# Refining a Helical Minibinder Against a Ferroxidase

The surface covered by the binder in this study was one face of a β-sheet, together with its neighboring loops, on a ferroxidase from Opisthokonta. The binder was a 79-residue minibinder with two helices.

Target sequence: MESLLTALETLVDEAADASYEVEYSSGVLTLKLGELGTYVINKQPPNKQIWLSSPTSGPKRYDYDVESGKWVYSRDGVSLGTLLEQELSSAFDKEIRFGIEPQDQGSA

Starting binder sequence: PSELERELKELIEEIEDRFEKLAKRVFRRFIRELNAAGGNEEKKDRVIRQYVEAKNAISRELDAEIEEVKREFEELLAQ

A model of the two together, with the target as the first chain:
């Protein structure tokens, strides 16, 4: 969560748009992208999951995959990092990478 | 046995689909309440906490329904 928050803070600062905000409070990360909508990401400690609410793709629950070290959505196998990179790259009209492992580098 | 396993998988998928729709509804309500809070930091913090609690409750209900279905499946196999 901390590295994701740092990356998103950097993106919002670079965008220099007053309608874009990132906030982390009470274990909930809120990313506002103006007219694009609001992303909400929170950890769910009892289940050891991360929940994402995307204004684009909807709600998803991610489980930690120990072998890959990534948070993976069990219904399609796409990692949280990959989904966010894809959706945020479209939202910011540029290629976005978070500096954590992309999934395609972990596959042999 | 493969028919029972297929039915179990379909029931779990239906449960997950229903809870995804509920989570989307909770999210839309959260966005409305967050916007309605405006610049009131106390209201914003409360809205966020209520949203997390609602999602936690949804997750617990989802897990409980899945466990119940699995338990029923095991009882059928035991007969």
């Amino acid at each position: 969560m901390e590295s994701l928050l740092t990356a998103l803070e950097t993106l919002v600062d670079e965008a220099a748009d007053a309608s874009y905000e990132v906030e982390y409070s009470s274990g909930v990360l809120t990313l506002k992208l103006g007219e694009l909508g609001t992303y909400v990401i929170n950890k769910q400690p009892p289940n050891k999951q991360i929940w994402l609410s995307s204004p684009t793709s909807g709600p998803k629950r991610y489980d930690y995959d120990v072998e890959s070290g990534k948070w993976v959505y069990s219904r399609d196998g796409v990692s949280l990092g990959t989904l966010l990179e894809q959706e945020l790259s479209s939202a910011f009209d540029k290629e976005i990478r978070f500096g954590i492992e992309p999934q395609d580098q972990g596959s042999a | 046995p493969s028919e029972l396993e297929r039915e179990l998988k379909e029931l779990i998928e239906e449960i997950e689909d229903r809870f995804e729709k509920l989570a989307k509804r909770v999210f839309r309500r959260f966005i409305r309440e967050l916007n309605a809070a405006g610049g009131n930091e106390e209201k914003k913090d409360r809205v966020i906490r209520q949203y997390v609690e609602a999602k936690n409750a949804i997750s617990r209900e989802l897990d409980a329904e899945i466990e119940e279905v699995k338990r029923e499946f095991e009882e059928l196999l035991a007969q």

Every structure described here, and every gain, loss or tie, was a computational estimate rather than a measurement. In each round, a script made a few substitutions in the running best, and the variant was compared with that design. Substitutions always refer to binder residues. The starting design was the first running best, although the calculation could not place it reliably on the target.

## Round 1: L34→I / Y51→Q / I58→E

This trio ranked worse than the starting design. On helix 2, an aromatic ring and an aliphatic side chain gave way to polar groups, while position 34 on helix 1 stayed hydrophobic. Losing nonpolar surface may have hurt, but neither design had a dependable binding geometry to support that idea.

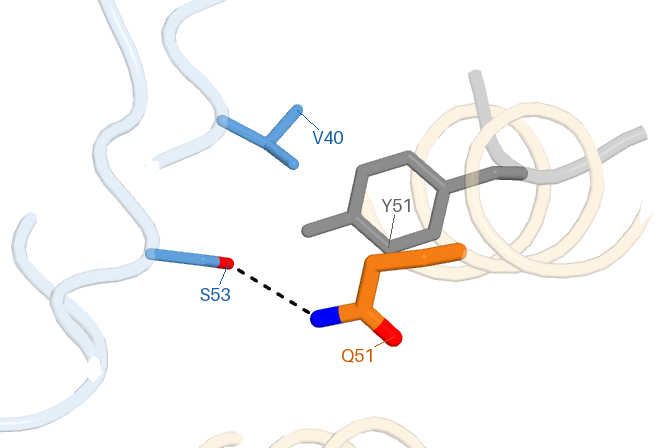
Binder Y51→Q with target V40 and S53, using the close-up colors of gray for the old side chain, orange for the new one and blue for target residues. Only one of the repeated predictions is pictured each time, with dashes for its possible hydrogen bonds; the description keeps to bonds found in a majority of the models.

## Round 2: D17→E / L62→E

The calculation disfavored this pair. The first substitution lengthened an acidic side chain on helix 1, and the second replaced a helix 2 leucine with a negative charge. The binder's placement remained uncertain, so no contact could account for the decline.

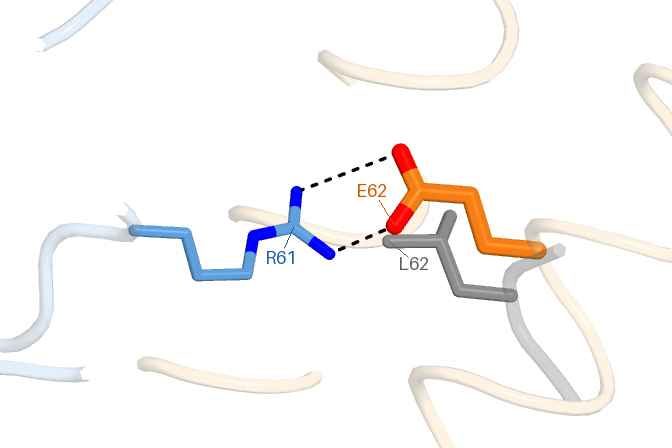
Binder L62→E, shown with target R61.

## Round 3: D17→L / L34→Y

Predicted binding was reduced. Helix 1 exchanged a carboxylate for a hydrophobic group and gained an aromatic ring farther along. Such groups generally need a complementary surface to bury against, and no well-defined interface emerged.

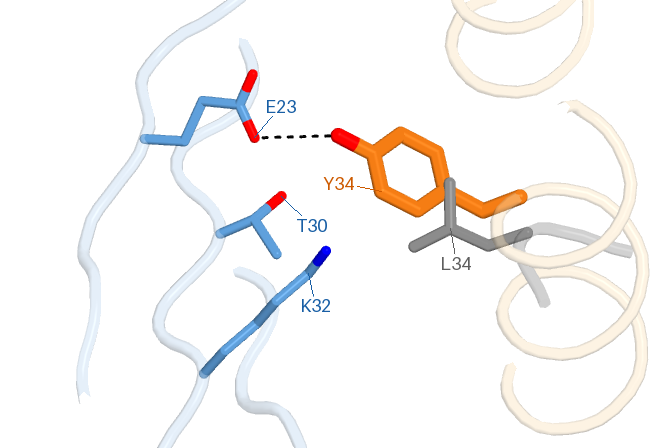
Binder L34→Y alongside target E23, T30 and K32.

## Round 4: E16→M / S59→D

This variant ranked about level with the starting design, which was kept. A negative charge left helix 1 and another appeared on helix 2, preserving the net charge. Neither new residue could be assigned a target partner.

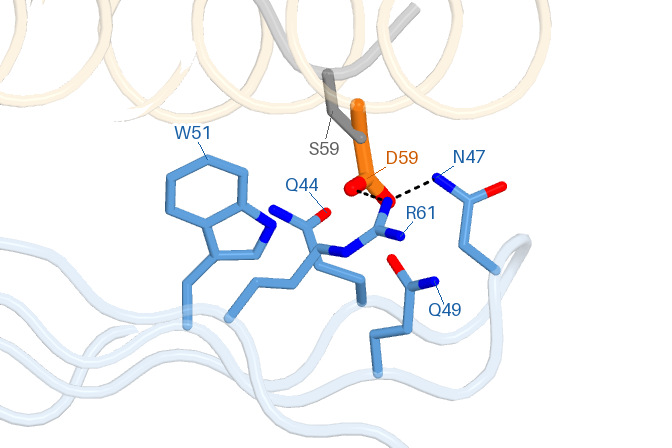
Binder S59→D with target Q44, N47, Q49, W51 and R61.

## Round 5: I31→M / I58→V

Predicted binding was essentially unchanged, and the pair was not adopted. Binder M31, a flexible side chain on helix 1, grazed the target's loop residue P55, while the shortened V58 on helix 2 found no lasting partner. So marginal a contact probably added little.

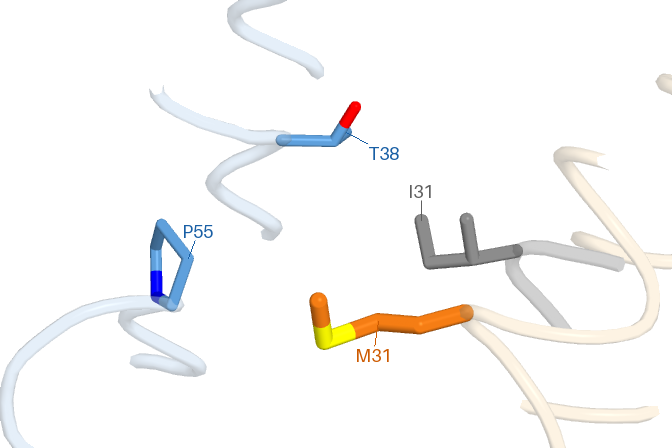
Binder I31→M, drawn with target T38 and P55.

## Round 6: D17→V / L34→K

These substitutions came out behind in the prediction. Both made helix 1 more positive, and valine is also a relatively poor helix former. With the complex still poorly defined, the cause could not be established.

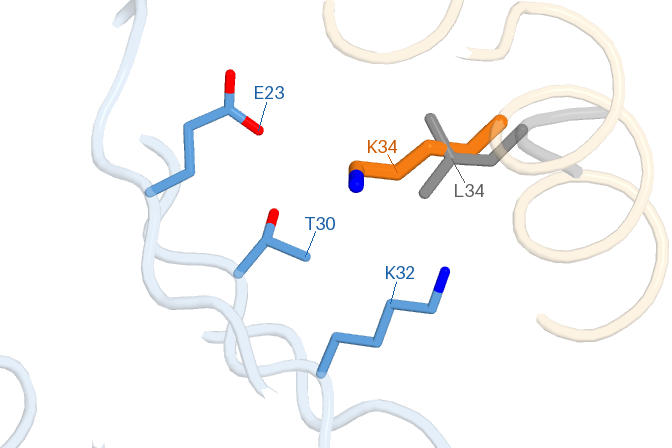
Binder L34→K with target E23, T30 and K32.

## Round 7: A23→F / R49→Q

The pair was predicted to impair binding. A large ring replaced a methyl group on helix 1, and helix 2 lost a positive charge. Crowding was conceivable, but there was no trustworthy interface in which to check it.

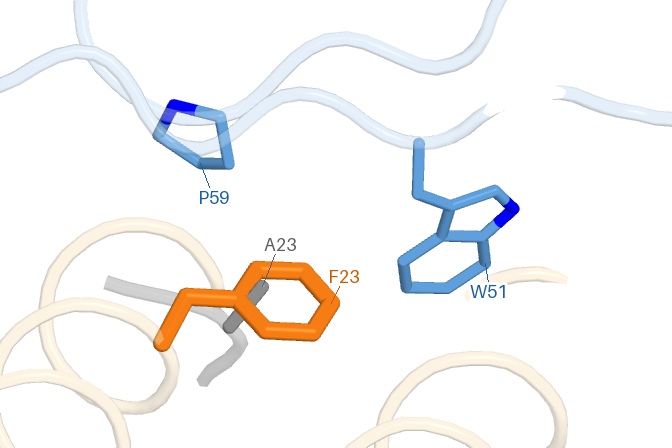
Binder A23→F alongside target W51 and P59.

## Round 8: F27→E / L34→P

The calculation showed no real preference, so the starting design stayed. Helix 1 lost an aromatic ring and acquired a proline, which usually disrupts a helix. A tie between two designs that both lacked a reliable placement said little about what these positions tolerated.

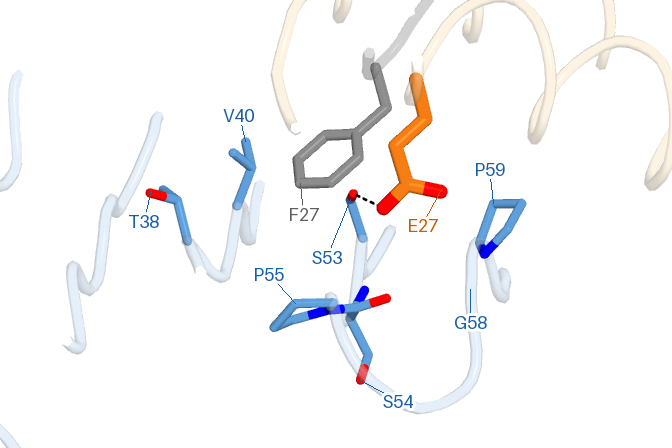
Binder F27→E with target T38, V40, S53, S54, P55, G58 and P59.

## Round 9: E16→K / E20→P

This combination ranked worse. It reversed one charge on helix 1 and, a turn later, introduced a proline, which cannot donate a backbone hydrogen bond. Either could have been costly, and the unsettled model did not distinguish them.

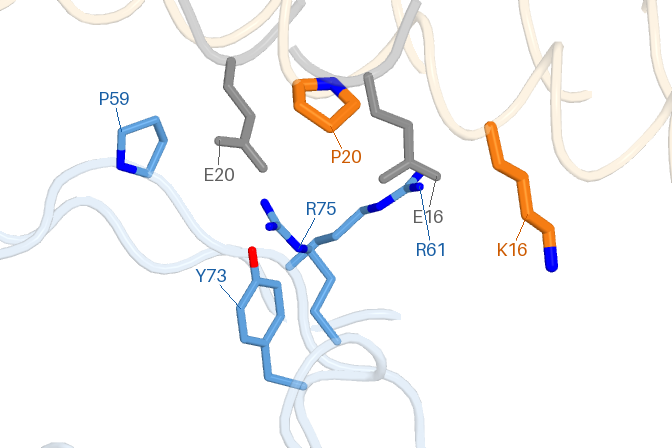
Binder E16→K and E20→P, shown with target P59, R61, Y73 and R75.

## Round 10: E20→Q / N56→Y / S59→M

The three substitutions were disfavored by the calculation. Helix 1 lost a charge, and two small polar residues on helix 2 became larger and more hydrophobic. Again, no credible arrangement of the two proteins was available to explain the result.

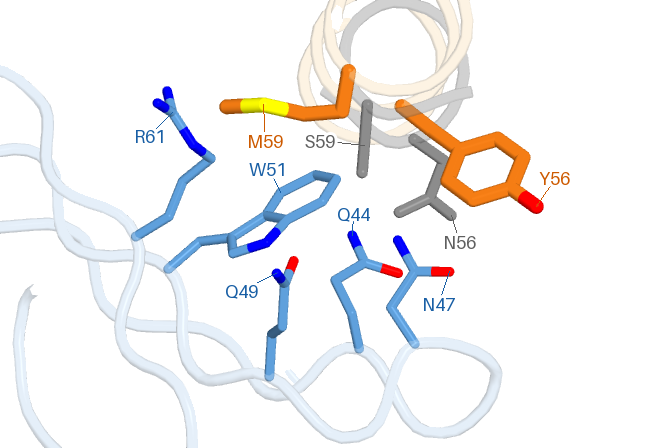
Binder N56→Y and S59→M with target Q44, N47, Q49, W51 and R61.

## Round 11: K24→L / Y51→F / S59→N

This variant came out ahead in the prediction and became the running best. The binder now had a defined position on the sheet. On helix 1, L24 rested against target P59. On helix 2, F51 lay across target V28, V40 and N42, while binder N59 leaned on target W51 and hydrogen-bonded to target R61.

Removing a charge and a hydroxyl plausibly suited these largely nonpolar patches, and asparagine offered a polar group with more reach than serine. The three arrived together, so none could be credited alone.

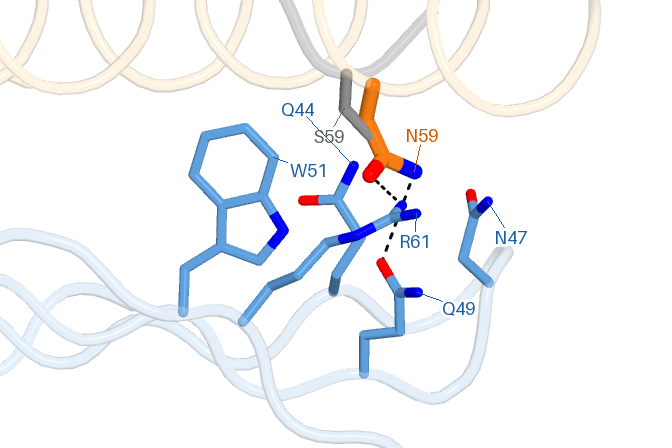
Binder S59→N alongside target Q44, N47, Q49, W51 and R61.

## Round 12: K44→Y / V52→T

Predicted binding stayed about the same, and the round 11 design was retained. On helix 2, K44 had formed a salt bridge with target E23, whereas Y44 lay against target S25. Binder V52 had only brushed target V28 and N42, and T52 kept no consistent contact. Elsewhere, binder N59 gained a hydrogen bond to target N47. The gains and losses may have offset each other.

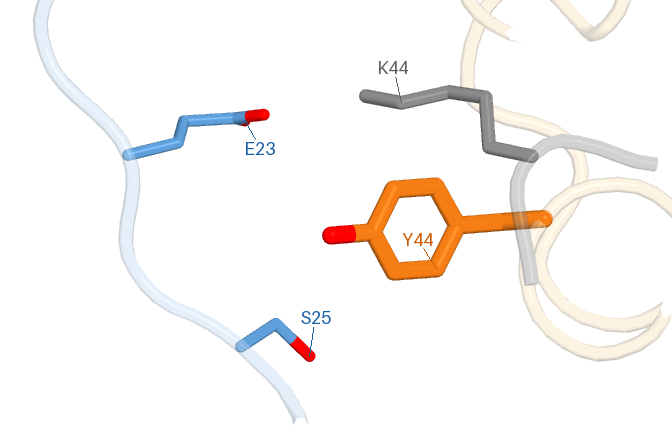
Binder K44→Y with target E23 and S25.

## Round 13: K55→M / D63→Y

The variant ranked worse than the running best. Binder K55 had hydrogen-bonded to target N42 and Q44 while contacting N42 and W51, and binder D63 had formed a salt bridge with target R61. After these two helix 2 changes, the binder could no longer be placed reliably. Removing both sets of polar interactions at once may have been too much, although their separate costs were unknown.

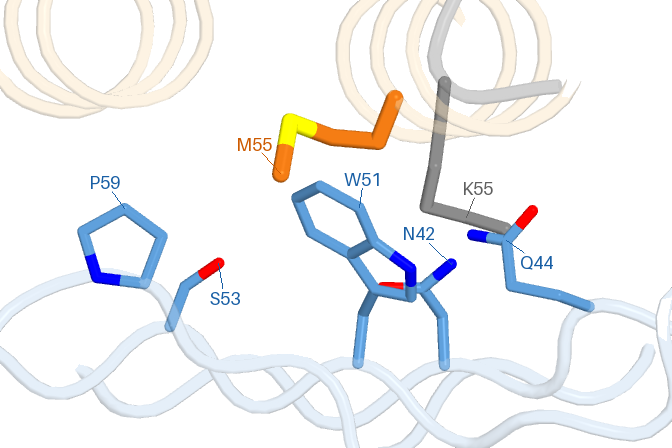
Binder K55→M, shown with target N42, Q44, W51, S53 and P59.

## Round 14: E16→I / K44→R

Predicted binding improved greatly, making this the new running best. On helix 1, I16 gave up the salt bridge that E16 had made with target R61 but stayed against target R75, whose side chain has a nonpolar stretch suited to isoleucine. Binder R44 preserved the salt bridge to target E23, using a guanidinium group that offers more bonding geometries than lysine's amine.

Other contacts shifted too. Binder A23 settled against target W51. Binder N59 traded packing on W51 for a hydrogen bond to it and came to rest against target Q44. Binder K55 lost its hydrogen bonds to target N42 and Q44. The gain may therefore have reflected a better overall fit rather than any one interaction.

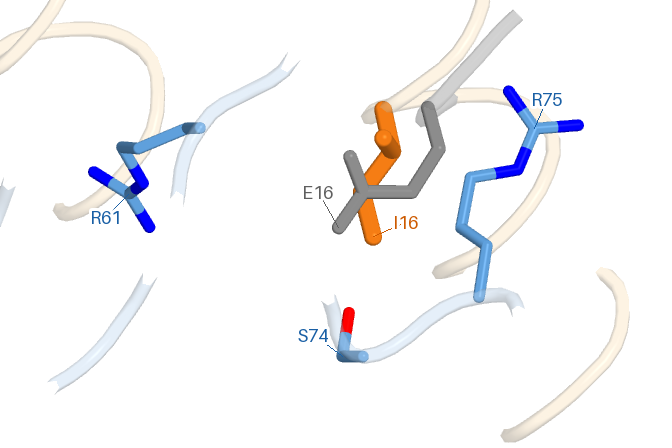
Binder E16→I with target R61, S74 and R75.

## Round 15: E13→N / F27→Y

The calculation favored this helix 1 pair, and it was carried forward. Binder Y27 kept the ring's contacts with target V40 and S53 and added a hydrogen bond to the backbone of target T38. Binder N13 only skimmed target R75, where E13 had made a salt bridge. The new hydroxyl was an appealing explanation, since a backbone group is a relatively fixed partner, but it was not tested alone.

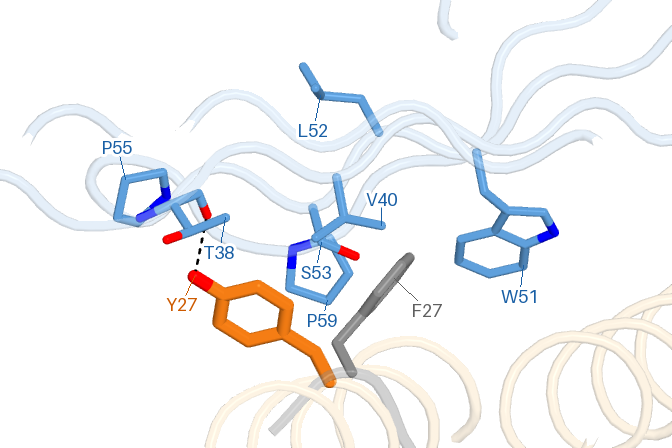
Binder F27→Y alongside target T38, V40, W51, L52, S53, P55 and P59.

## Round 16: Y27→W / N59→D

This design came out far behind in the prediction and was discarded. Binder W27 still covered target V40 and S53 and also reached P55, but it lost the backbone bond to target T38. Binder N59 had contacted target Q44 and hydrogen-bonded to Q49, W51 and R61. D59 kept the W51 bond and formed a salt bridge with R61, but lost Q44 and Q49.

Binder F30 gained contact with target V28, while binder L62 parted from target W51. A larger ring and a new charge pair apparently could not replace well-matched hydrogen bonds. Unlike asparagine, an aspartate side chain normally only accepts them.

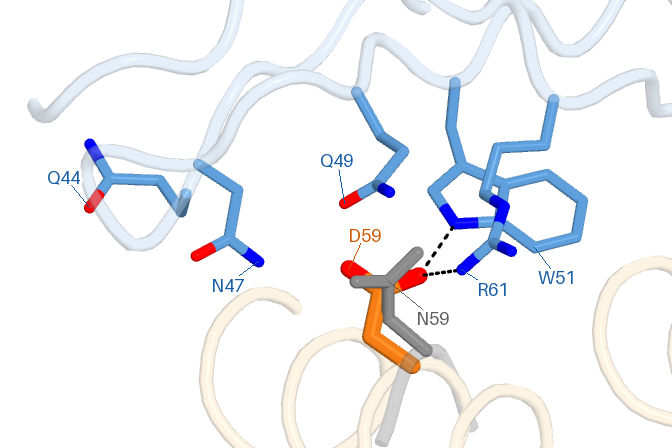
Binder N59→D with target Q44, N47, Q49, W51 and R61.

## Round 17: E3→P / K55→M

The pair was predicted to improve binding and was adopted. Position 3 had no persistent target contact before or after, and lay near the start of helix 1, where proline is generally tolerated. Binder M55 kept the lysine's contact with target W51 but dropped the one with N42.

K55→M had also appeared in round 13. This time binder D63 was intact and K55 had already lost its hydrogen bonds, so an uncharged side chain may have suited the tryptophan at little cost. A contribution from the proline could not be excluded.

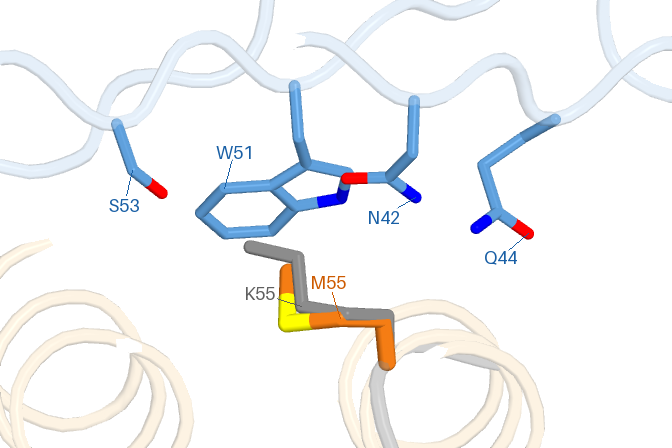
Binder K55→M, drawn with target N42, Q44, W51 and S53.

## The final design and the target's preferences

The round 17 design was the overall best. It ranked far better than the start and had a confidently predicted interface. It carried E3→P / E13→N / E16→I / K24→L / F27→Y / K44→R / Y51→F / K55→M / S59→N.

Final binder sequence: PSPLERELKELINEIIDRFEKLALRVYRRFIRELNAAGGNEEKRDRVIRQFVEAMNAINRELDAEIEEVKREFEELLAQ

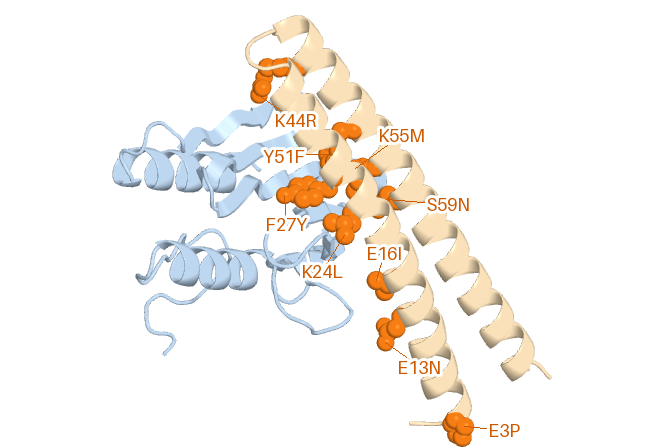
The whole final complex, with the target in pale blue, the binder in pale orange and side chains that differ from the start as orange spheres.

The predictions favored a hydrophobic center. Binder F30, I48 and F51 covered target V28, with both rings also reaching V40. Target W51 was surrounded by binder A23, M55, I58 and L62, and target P59 met binder A23 and L24. At binder position 27, the favored residue was tyrosine, which combined ring packing with a hydrogen bond to the target's T38 backbone.

Around that center, the predictions favored specific polar partners. Binder N59 supplied a neutral amide to target Q49, W51 and R61, and binder N56 bonded to target Q44. Acidic binder residues faced the target's arginines, with D17 and E20 at R75 and D63 at R61, while binder I16 provided nonpolar contact with R75. Binder R44 answered target E23. Several of these residues were inherited from the start, and none was tested alone.

The calculations argued against replacing binder Y27 and N59 with tryptophan and aspartate together, and against removing binder K55 and D63 while both held polar contacts. They did not consistently reward extra salt bridges, since two favored rounds each gave one up. What they favored overall was nonpolar coverage of the target's exposed valines, tryptophan and proline, bordered by well-placed hydrogen bonds and complementary charges.